Reading an antibody interface with VjbR, mutant by mutant

The target is the LuxR-type helix-turn-helix domain of Brucella abortus VjbR: ANSVASLLTPREVDCLRWAANGKTDGEIAEILSIARWTVVTYLQNAKIKLNCSNRTSAVATALSLG

The starting antibody Fv, numbered sequentially along each chain, is: VH: QVQLVQSGAEVKKPGSSVKVSCKASGGSIRNSGISWVRQAPGQGLEWMGWIIPKEDLANYAQKFQGRVIITADESSNTAYMELNSLKSEDTAVYYCAKELYIYSSSGRPDYLAAFDIWGQGTMVTVSS VL: DIVLTQTPLSLPVSLGDQASISCRSSQSLLDSDGETYLHWYLQKPGQSPKLLIYKVSNRASGVPDRFSGSGSGTDFTLKISRVEAEDLGVYFCSQIDQTASITFGAGTKLELK

Co-folded model of the target and the binder:
Amino acid sequence: ANSVASLLTPREVDCLRWAANGKTDGEIAEILSIARWTVVTYLQNAKIKLNCSNRTSAVATALSLG
Amino acid sequence: QVQLVQSGAEVKKPGSSVKVSCKASGGSIRNSGISWVRQAPGQGLEWMGWIIPKEDLANYAQKFQGRVIITADESSNTAYMELNSLKSEDTAVYYCAKELYIYSSSGRPDYLAAFDIWGQGTMVTVSS
Amino acid sequence: DIVLTQTPLSLPVSLGDQASISCRSSQSLLDSDGETYLHWYLQKPGQSPKLLIYKVSNRASGVPDRFSGSGSGTDFTLKISRVEAEDLGVYFCSQIDQTASITFGAGTKLELK
């Protein structure tokens, strides 16, 4: 699809953007003021929605879509 | 201290659905992770999934993906687990459980994925 | 999925004995944050599980100091220094992995000889 917004929630996009910027799950948690396991869950759900086998490919896919 | 009280035992036919409630008292579920764990008679514990009510975010064990729906209603301080397409092997006691958390150095809660508060369990029997 | 293997599955004891229960994981439980999210629960007959030990070695509130946990990597141990009647039941280890998925060991039944 041409729209990341139609696949992912705003929180999923936020987590992916920070991950693409090299932030760890703990750092993302601090930035977004949410628990670390919440970040892990958002990233896992995003990976599933993007049909990716790992987090790195999920980030790359999300970047190619915007 | 938070307490979790679950809905009563249910007897169901194969192919039907069950929805178990888990009402919290003594504290809000909003900032907690709530898990559902089941135990078939004479068997061990099996994690089904969890919900983080503040984020309206659920995660499910792969075995139950597509059959289980976990939700929360913050206004009634209640979490729910619905299991569809029931089979005899779904006969089990179903528990809800609340995560233990500590505060990070920045003051945000950090969840440990350890369950310090458990509901009393709900027996669901699936028989023809 | 990470598999947790508990040994023994049944541990007969006399009251006052020391008991030792093993939990071995199929891969290292050292998380990227440097912590290990390996926990122990006791389920007494007819009761809900109760948390005993969190993060390998930390006793939960109200848990007597005769319970201790240790280990790292893939090998973890729960020890009871002097078994009392109230300690009888089934012990479970648990872990959380990088997909936020939780698994339990199959349990170790601590029972009287």
């Amino acid at each position: 699809a041409n729209s990341v917004a139609s696949l992912l929630t705003p929180r999923e996009v936020d987590c992916l953007r920070w991950a693409a910027n090299g932030k760890t799950d703990g750092e993302i948690a601090e930035i977004l003021s949410i628990a670390r396991w919440t970040v892990v869950t958002y990233l896992q759900n995003a990976k599933i929605k993007l049909n990716c086998s790992n987090r790195t490919s999920a980030v790359a896919t999300a970047l190619s879509l915007g | 201290q938070v307490q979790l009280v679950q809905s009563g035992a249910e007897v169901k036919k194969p192919g039907s659905s069950v929805k178990v409630s888990c009402k919290a008292s003594g504290g809000s579920i909003r900032n907690s992770g709530i898990s559902w764990v089941r135990q078939a008679p004479g068997q061990g514990l099996e994690w089904m999934g969890w919900i983080i009510p503040k984020e309206d975010l659920a995660n499910y064990a792969q075995k139950f993906q597509g059959r289980v729906i976990i939700t929360a209603d913050e206004s009634s301080n209640t979490a729910y687990m619905e299991l569809n397409s029931l089979k005899s092997e779904d006969t089990a006691v179903y528990y809800c459980a609340k995560e233990l958390y500590i505060y990070s150095s920045s003051g945000r809660p950090d969840y440990l994925a350890a369950f310090d508060i458990w509901g009393q369990g709900t027996m669901v029997t699936v028989s023809s | 999925d990470i598999v947790l293997t508990q040994t023994p599955l049944s541990l007969p004891v006399s009251l006052g004995d020391q008991a030792s229960i093993s939990c071995r994981s199929s891969q290292s439980l050292l998380d990227s944050d440097g912590e290990t999210y390996l926990h122990w629960y006791l389920q007494k007959p007819g009761q809900s599980p109760k948390l005993l030990i969190y993060k390998v070695s930390n006793r939960a509130s109200g848990v007597p100091d005769r319970f201790s946990g240790s280990g790292s990597g893939t090998d973890f141990t729960l020890k009871i220094s002097r078994v009392e009647a109230e300690d009888l039941g089934v012990y479970f280890c648990s872990q959380i992995d990088q997909t936020a998925s939780i698994t339990f060991g199959a349990g170790t039944k601590l029972e009287l000889k």

All structures and binding effects here are computed predictions, not measurements.

How should heavy-chain D110Y + light-chain I96F rank against the starting design in binding the target?

Prediction: Below it. Heavy-chain D110 in CDR-H3 only grazes target R36, while light-chain I96 in CDR-L3 rests against target W37. The aromatic replacements may crowd this area, but the mutant has no reliable modelled pose to show it.

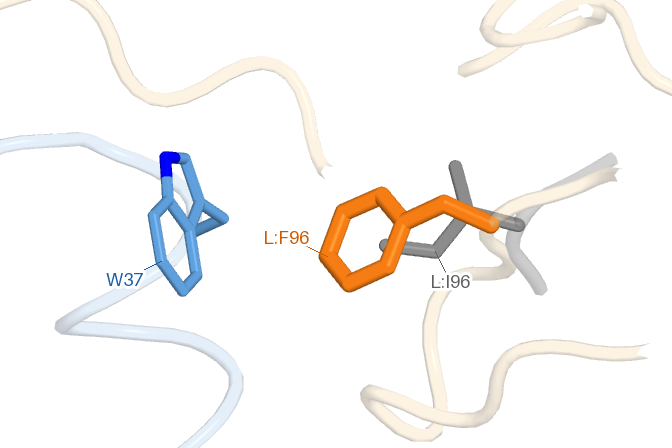
Light-chain I96F beside target W37, with the old side chain gray, the new one orange and the target's residues blue. Here and below, any dashes link polar atoms that lie close in one sampled model; some don't hold up in repeat predictions, and the text doesn't count them.

Does heavy-chain E55N strengthen, weaken or preserve binding?

Prediction: It weakens binding. This CDR-H2 glutamate forms a salt bridge with target R11, hydrogen-bonds to target Y42 and lies against target T38 and Y42. The mutant's pose is uncertain, but a shorter, neutral asparagine cannot supply the charge that arginine likely favors.

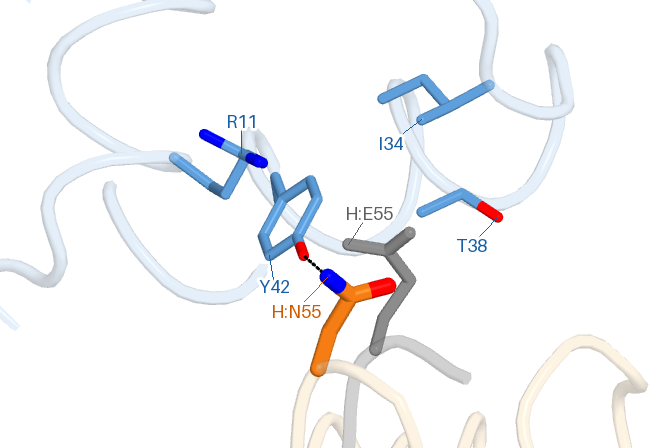
Heavy-chain E55N with target R11, I34, T38 and Y42.

Would heavy-chain I52T + light-chain I96N bind less well than the best design so far?

Prediction: No, about as well. In CDR-H2, the smaller threonine gives up most of isoleucine's contact with target T38. Light-chain N96 still meets target W37, which gains light-chain A100 and I102 as neighbors while losing light-chain Y37. These shifts may offset each other, and the starting design stays.

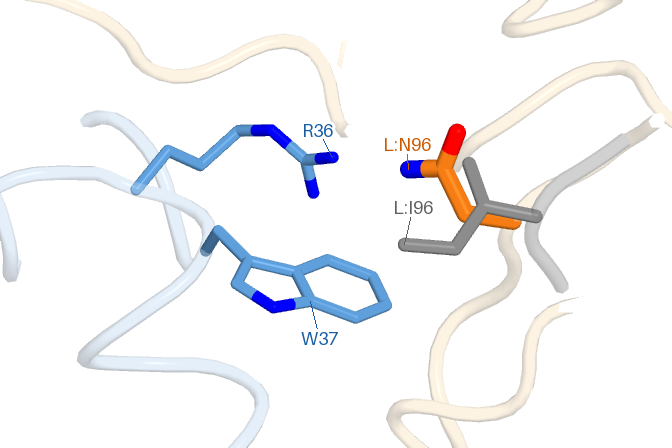
Light-chain I96N with target R36 and W37.

Where should heavy-chain E55F + light-chain I96S rank against the best design so far?

Prediction: Below it. Phenylalanine can neither pair with target R11 nor hydrogen-bond to target Y42 as glutamate does, and serine offers target W37 less surface than isoleucine. No trustworthy pose emerges, though the result fits a need for the heavy-chain acid.

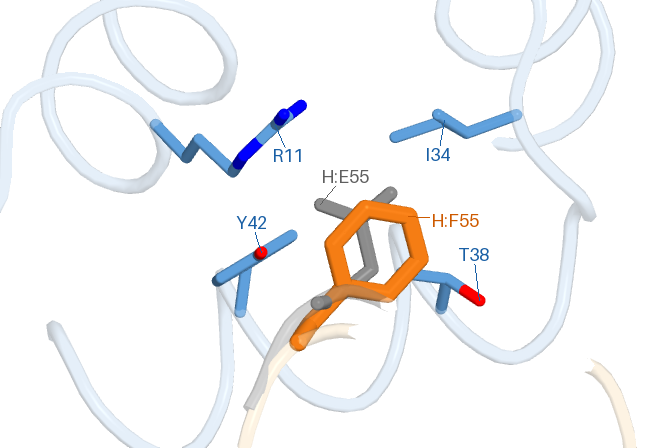
Heavy-chain E55F with target R11, I34, T38 and Y42.

What is your best estimate of the effect of heavy-chain S104K + R108Y on binding?

Prediction: It strengthens binding. Both positions lie in CDR-H3. Serine hardly reaches target E30, but the long, positive lysine takes over the salt bridge that arginine made there. Tyrosine keeps arginine's packing on target A29 and E30 and adds hydrogen bonds to the backbone of target A29 and I34.

Nearby, heavy-chain K54 gains a hydrogen bond to the target S33 backbone, while heavy-chain S106 loses its bond to target E30. Keeping a charge pair while adding backbone bonds plausibly explains the gain, and both substitutions are carried forward.

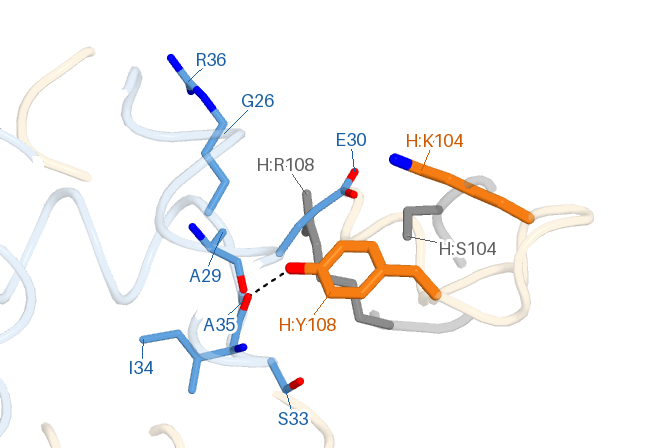
Heavy-chain S104K + R108Y with target A29, E30, S33 and I34.

Would heavy-chain A58K + N59D bind less well than the best design so far?

Prediction: Yes, much less well. In CDR-H2, A58 skims target T41 and N59 packs against it. New charges beside this neutral helical residue may be hard to accommodate, but without a dependable pose the cause stays open.

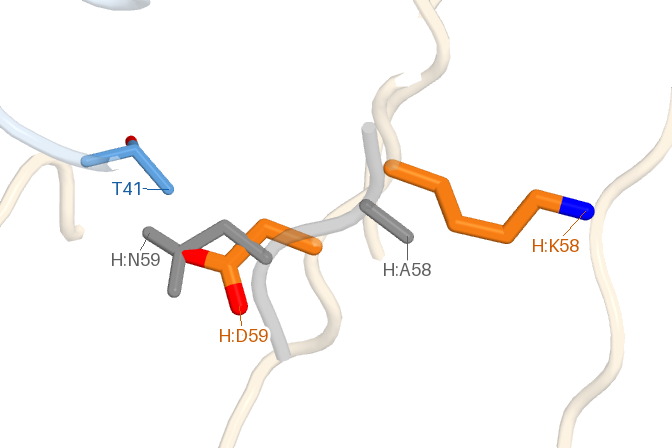
Heavy-chain A58K + N59D beside target T41.

How should heavy-chain I52Y + light-chain T99S rank against the best design so far?

Prediction: Far above it. The heavy-chain isoleucine by now only brushes target T38, whereas tyrosine spreads across target A35, W37 and T38, where a loop enters a helix. Light-chain position 99, in CDR-L3, remains marginal to target V40 and Q44.

Heavy-chain E55 loses its packing on target T38, and heavy-chain Y108 its bond to the target A29 backbone. The new ring's broad contact probably outweighs these losses, although the two substitutions are not tested apart. Both are kept.

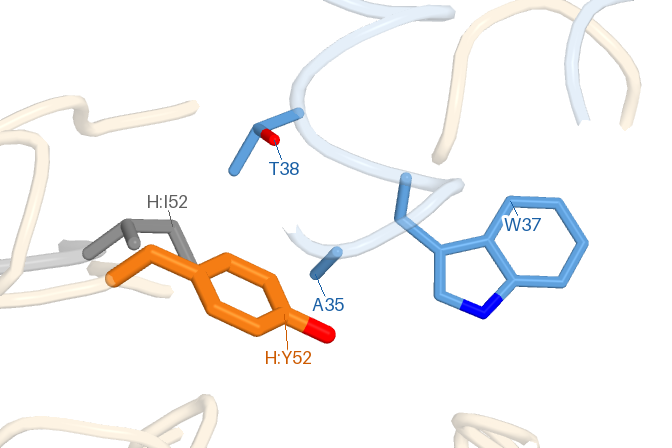
Heavy-chain I52Y with target A35, W37 and T38.

Does heavy-chain Y52W + E55G strengthen, weaken or preserve binding?

Prediction: It weakens binding greatly. Tryptophan, though larger than tyrosine, keeps only the contact with target W37. Glycine abandons the salt bridge to target R11, the hydrogen bond to target Y42 and the packing on target I34. Either substitution could account for the drop.

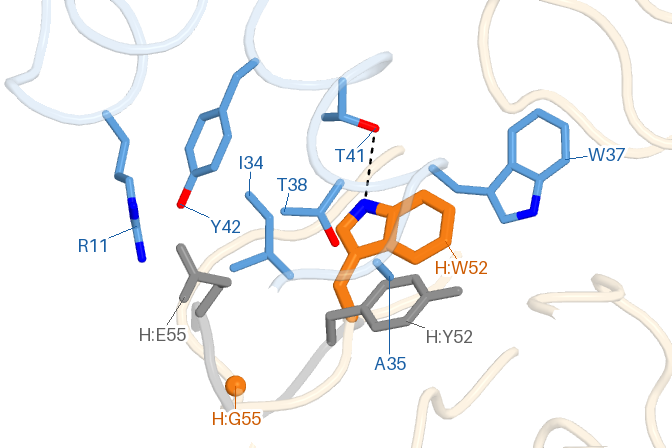
Heavy-chain Y52W + E55G with target R11, I34, A35, W37, T38 and Y42.

Would light-chain S99T + A100M bind less well than the best design so far?

Prediction: Yes, far less well. Position 99 stays peripheral. Its CDR-L3 neighbor A100 fits against target W37 and V40, but methionine retains only the tryptophan contact. Heavy-chain Y52 also comes away from target W37 and T38, suggesting that extra bulk here disturbs the fit across both chains.

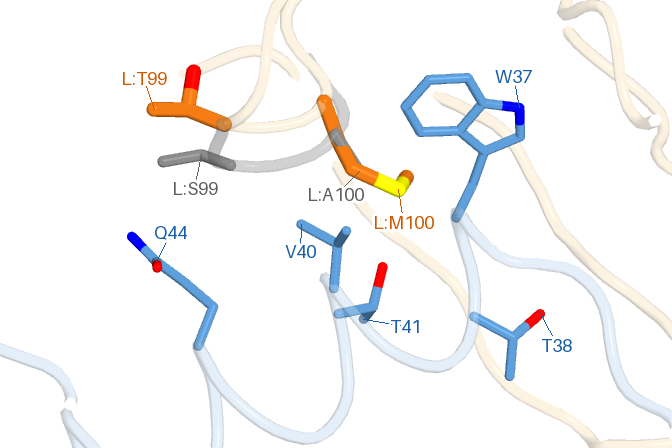
Light-chain S99T + A100M with target W37, V40 and Q44.

Where should heavy-chain Y108R + Y111P rank against the best design so far?

Prediction: Far below it. Arginine regains a salt bridge with target E30. Proline, also in CDR-H3, keeps tyrosine's packing on target A35 and its backbone hydrogen bond to target W37, and now packs on that tryptophan too. Heavy-chain Y52, however, loses its own contact with the tryptophan. These contacts do not readily explain so large a fall; proline may strain the loop.

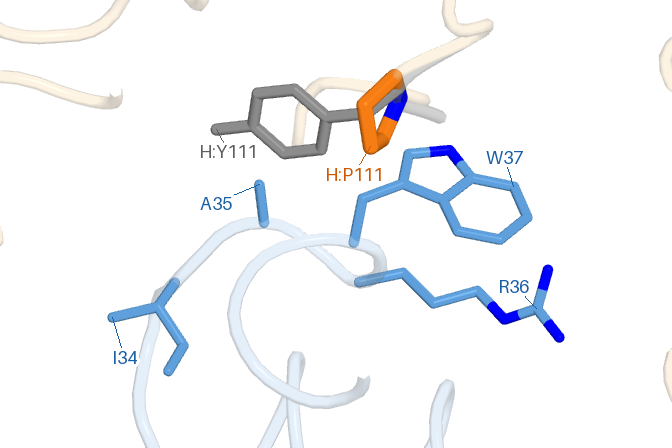
Heavy-chain Y111P with target A35, R36 and W37.

What is your best estimate of the effect of heavy-chain K54S + E55T on binding?

Prediction: It weakens binding sharply. In CDR-H2, serine drops lysine's hydrogen bond to the target S33 backbone. Threonine lies against target I34 and T38 but lacks glutamate's links to target R11 and Y42, and heavy-chain Y52 slips off target T38. Packing alone seems a poor replacement for these polar contacts.

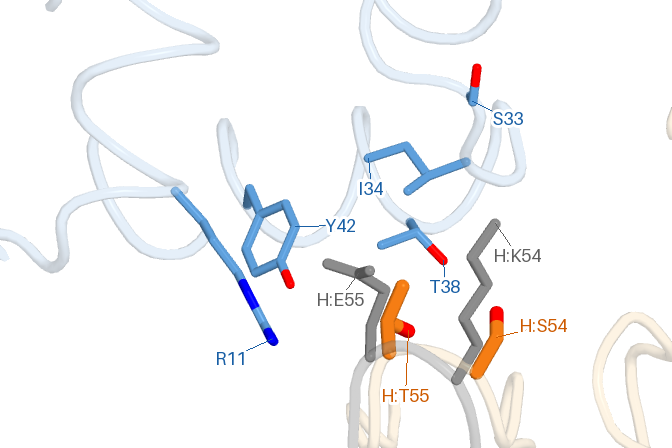
Heavy-chain K54S + E55T with target R11, S33, I34, T38 and Y42.

Would heavy-chain A113I bind less well than the best design so far?

Prediction: Yes, less well. Both alanine and isoleucine touch target W37 from CDR-H3, but with the branched side chain in place, heavy-chain Y52 loses target W37 and T38. This single substitution suggests that the space beside the tryptophan is already filled, so added bulk displaces a more useful contact.

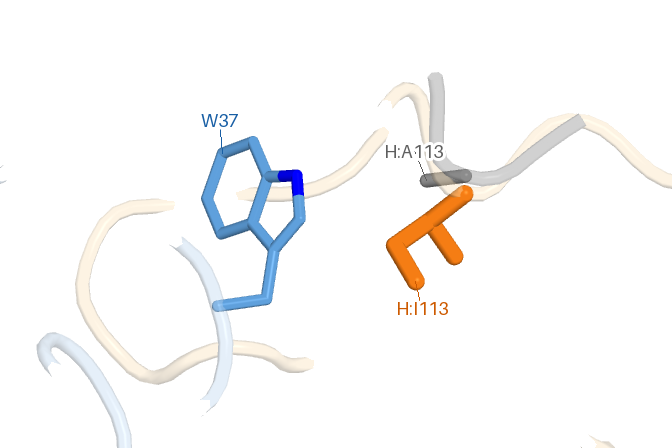
Heavy-chain A113I beside target W37.

How should heavy-chain L57D + light-chain Y37T rank against the best design so far?

Prediction: Far below it. The CDR-H2 leucine covers target T38, T41 and Y42 along a helix, and the CDR-L1 tyrosine leans on target W37. The mutant cannot be placed with confidence. Burying an aspartate where leucine sat is probably costly, and losing the ring may add to that.

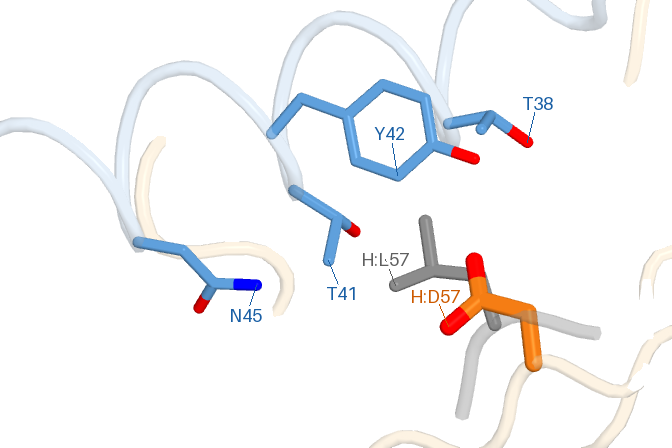
Heavy-chain L57D with target T38, T41, Y42 and N45.

Does light-chain E35D strengthen, weaken or preserve binding?

Prediction: It strengthens binding. The CDR-L1 glutamate has no lasting contact with the target, whereas aspartate forms a salt bridge with target R36. Light-chain D33 also gains a hydrogen bond to target T24, and heavy-chain W50 and E55 settle against target T41 and T38, respectively. Since the charge is unchanged, the shorter side chain presumably positions it better. This substitution is carried forward.

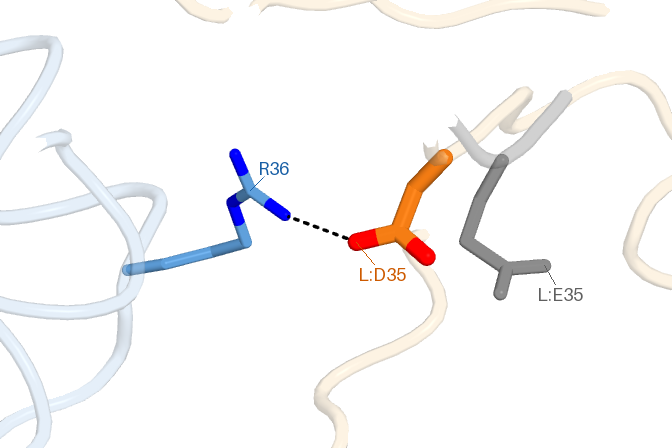
Light-chain E35D beside target R36.

Would heavy-chain Y52N bind less well than the best design so far?

Prediction: Yes, less well. Asparagine hydrogen-bonds to target T38 but gives up tyrosine's packing across target A35, W37 and T38. Heavy-chain K54 also loses its bond to the target S33 backbone. Made alone, this substitution supports the idea that the ring's coverage is worth more here than a small polar contact.

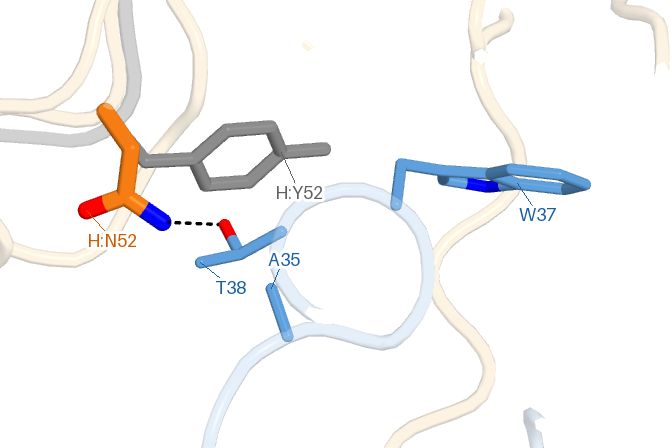
Heavy-chain Y52N with target A35, W37 and T38.

Where should heavy-chain N59H + light-chain Y37T rank against the best design so far?

Prediction: Below it. Histidine packs on target T41 much as asparagine does. Threonine still reaches target W37 but loses tyrosine's hydrogen bond and packing with target R36. Heavy-chain W50 and Y52 also part from target T41 and T38, respectively. The missing light-chain ring is a plausible cause, though histidine may contribute.

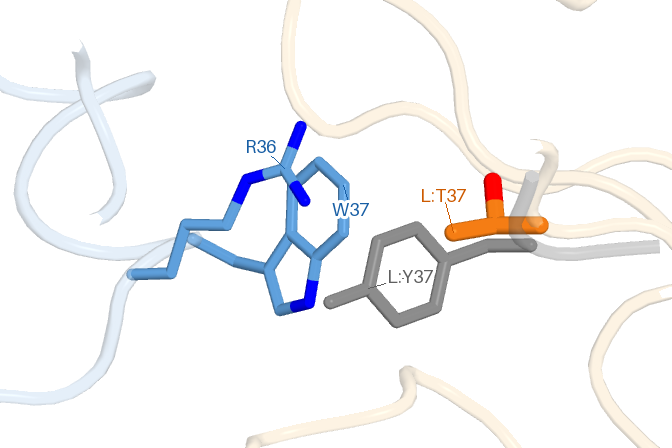
Light-chain Y37T with target R36 and W37.

The best design overall combines heavy-chain I52Y + S104K + R108Y with light-chain E35D + T99S. It is predicted to bind far better than the starting design, with moderate confidence in the modelled interface.

Its sequence is: VH: QVQLVQSGAEVKKPGSSVKVSCKASGGSIRNSGISWVRQAPGQGLEWMGWIYPKEDLANYAQKFQGRVIITADESSNTAYMELNSLKSEDTAVYYCAKELYIYKSSGYPDYLAAFDIWGQGTMVTVSS VL: DIVLTQTPLSLPVSLGDQASISCRSSQSLLDSDGDTYLHWYLQKPGQSPKLLIYKVSNRASGVPDRFSGSGSGTDFTLKISRVEAEDLGVYFCSQIDQSASITFGAGTKLELK

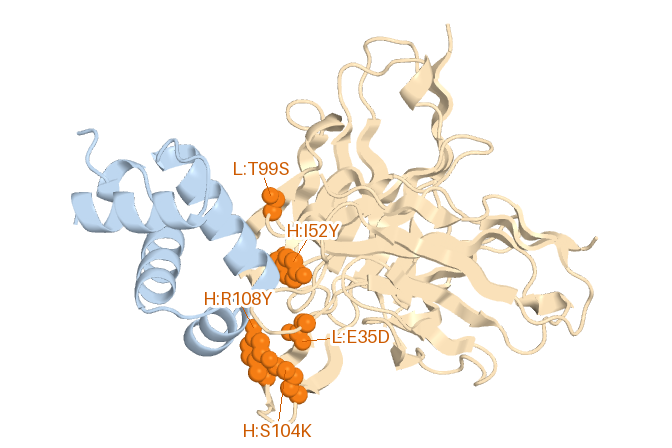
The final complex, with the target pale blue, the antibody pale orange and the side chains that differ from the start shown as orange spheres.

What, then, does this target want from a binder? The predictions favor closely fitted packing around target W37: aromatic rings at heavy-chain W50 and Y52 and light-chain Y37, with small alanines nearby at heavy-chain 113 and light-chain 100. Heavy-chain L57 supplies nonpolar cover for target T38, T41 and Y42, beside a neutral heavy-chain N59.

Around this core, the predictions favor well-placed complementary charges. Heavy-chain E55 pairs with target R11, heavy-chain K104 with target E30, and light-chain D31, D33 and D35 with target R36. Heavy-chain K54 and Y108 hydrogen-bond to the backbone of the target loop at S33 and I34, while heavy-chain Y111 lies against target A35.

They argue against removing the acid at heavy-chain 55, trading heavy-chain Y52 for a small polar residue, or crowding target W37. On the less direct evidence of paired substitutions, they also discourage new charges at heavy-chain 57 to 59, proline at heavy-chain 111 and loss of the ring at light-chain 37.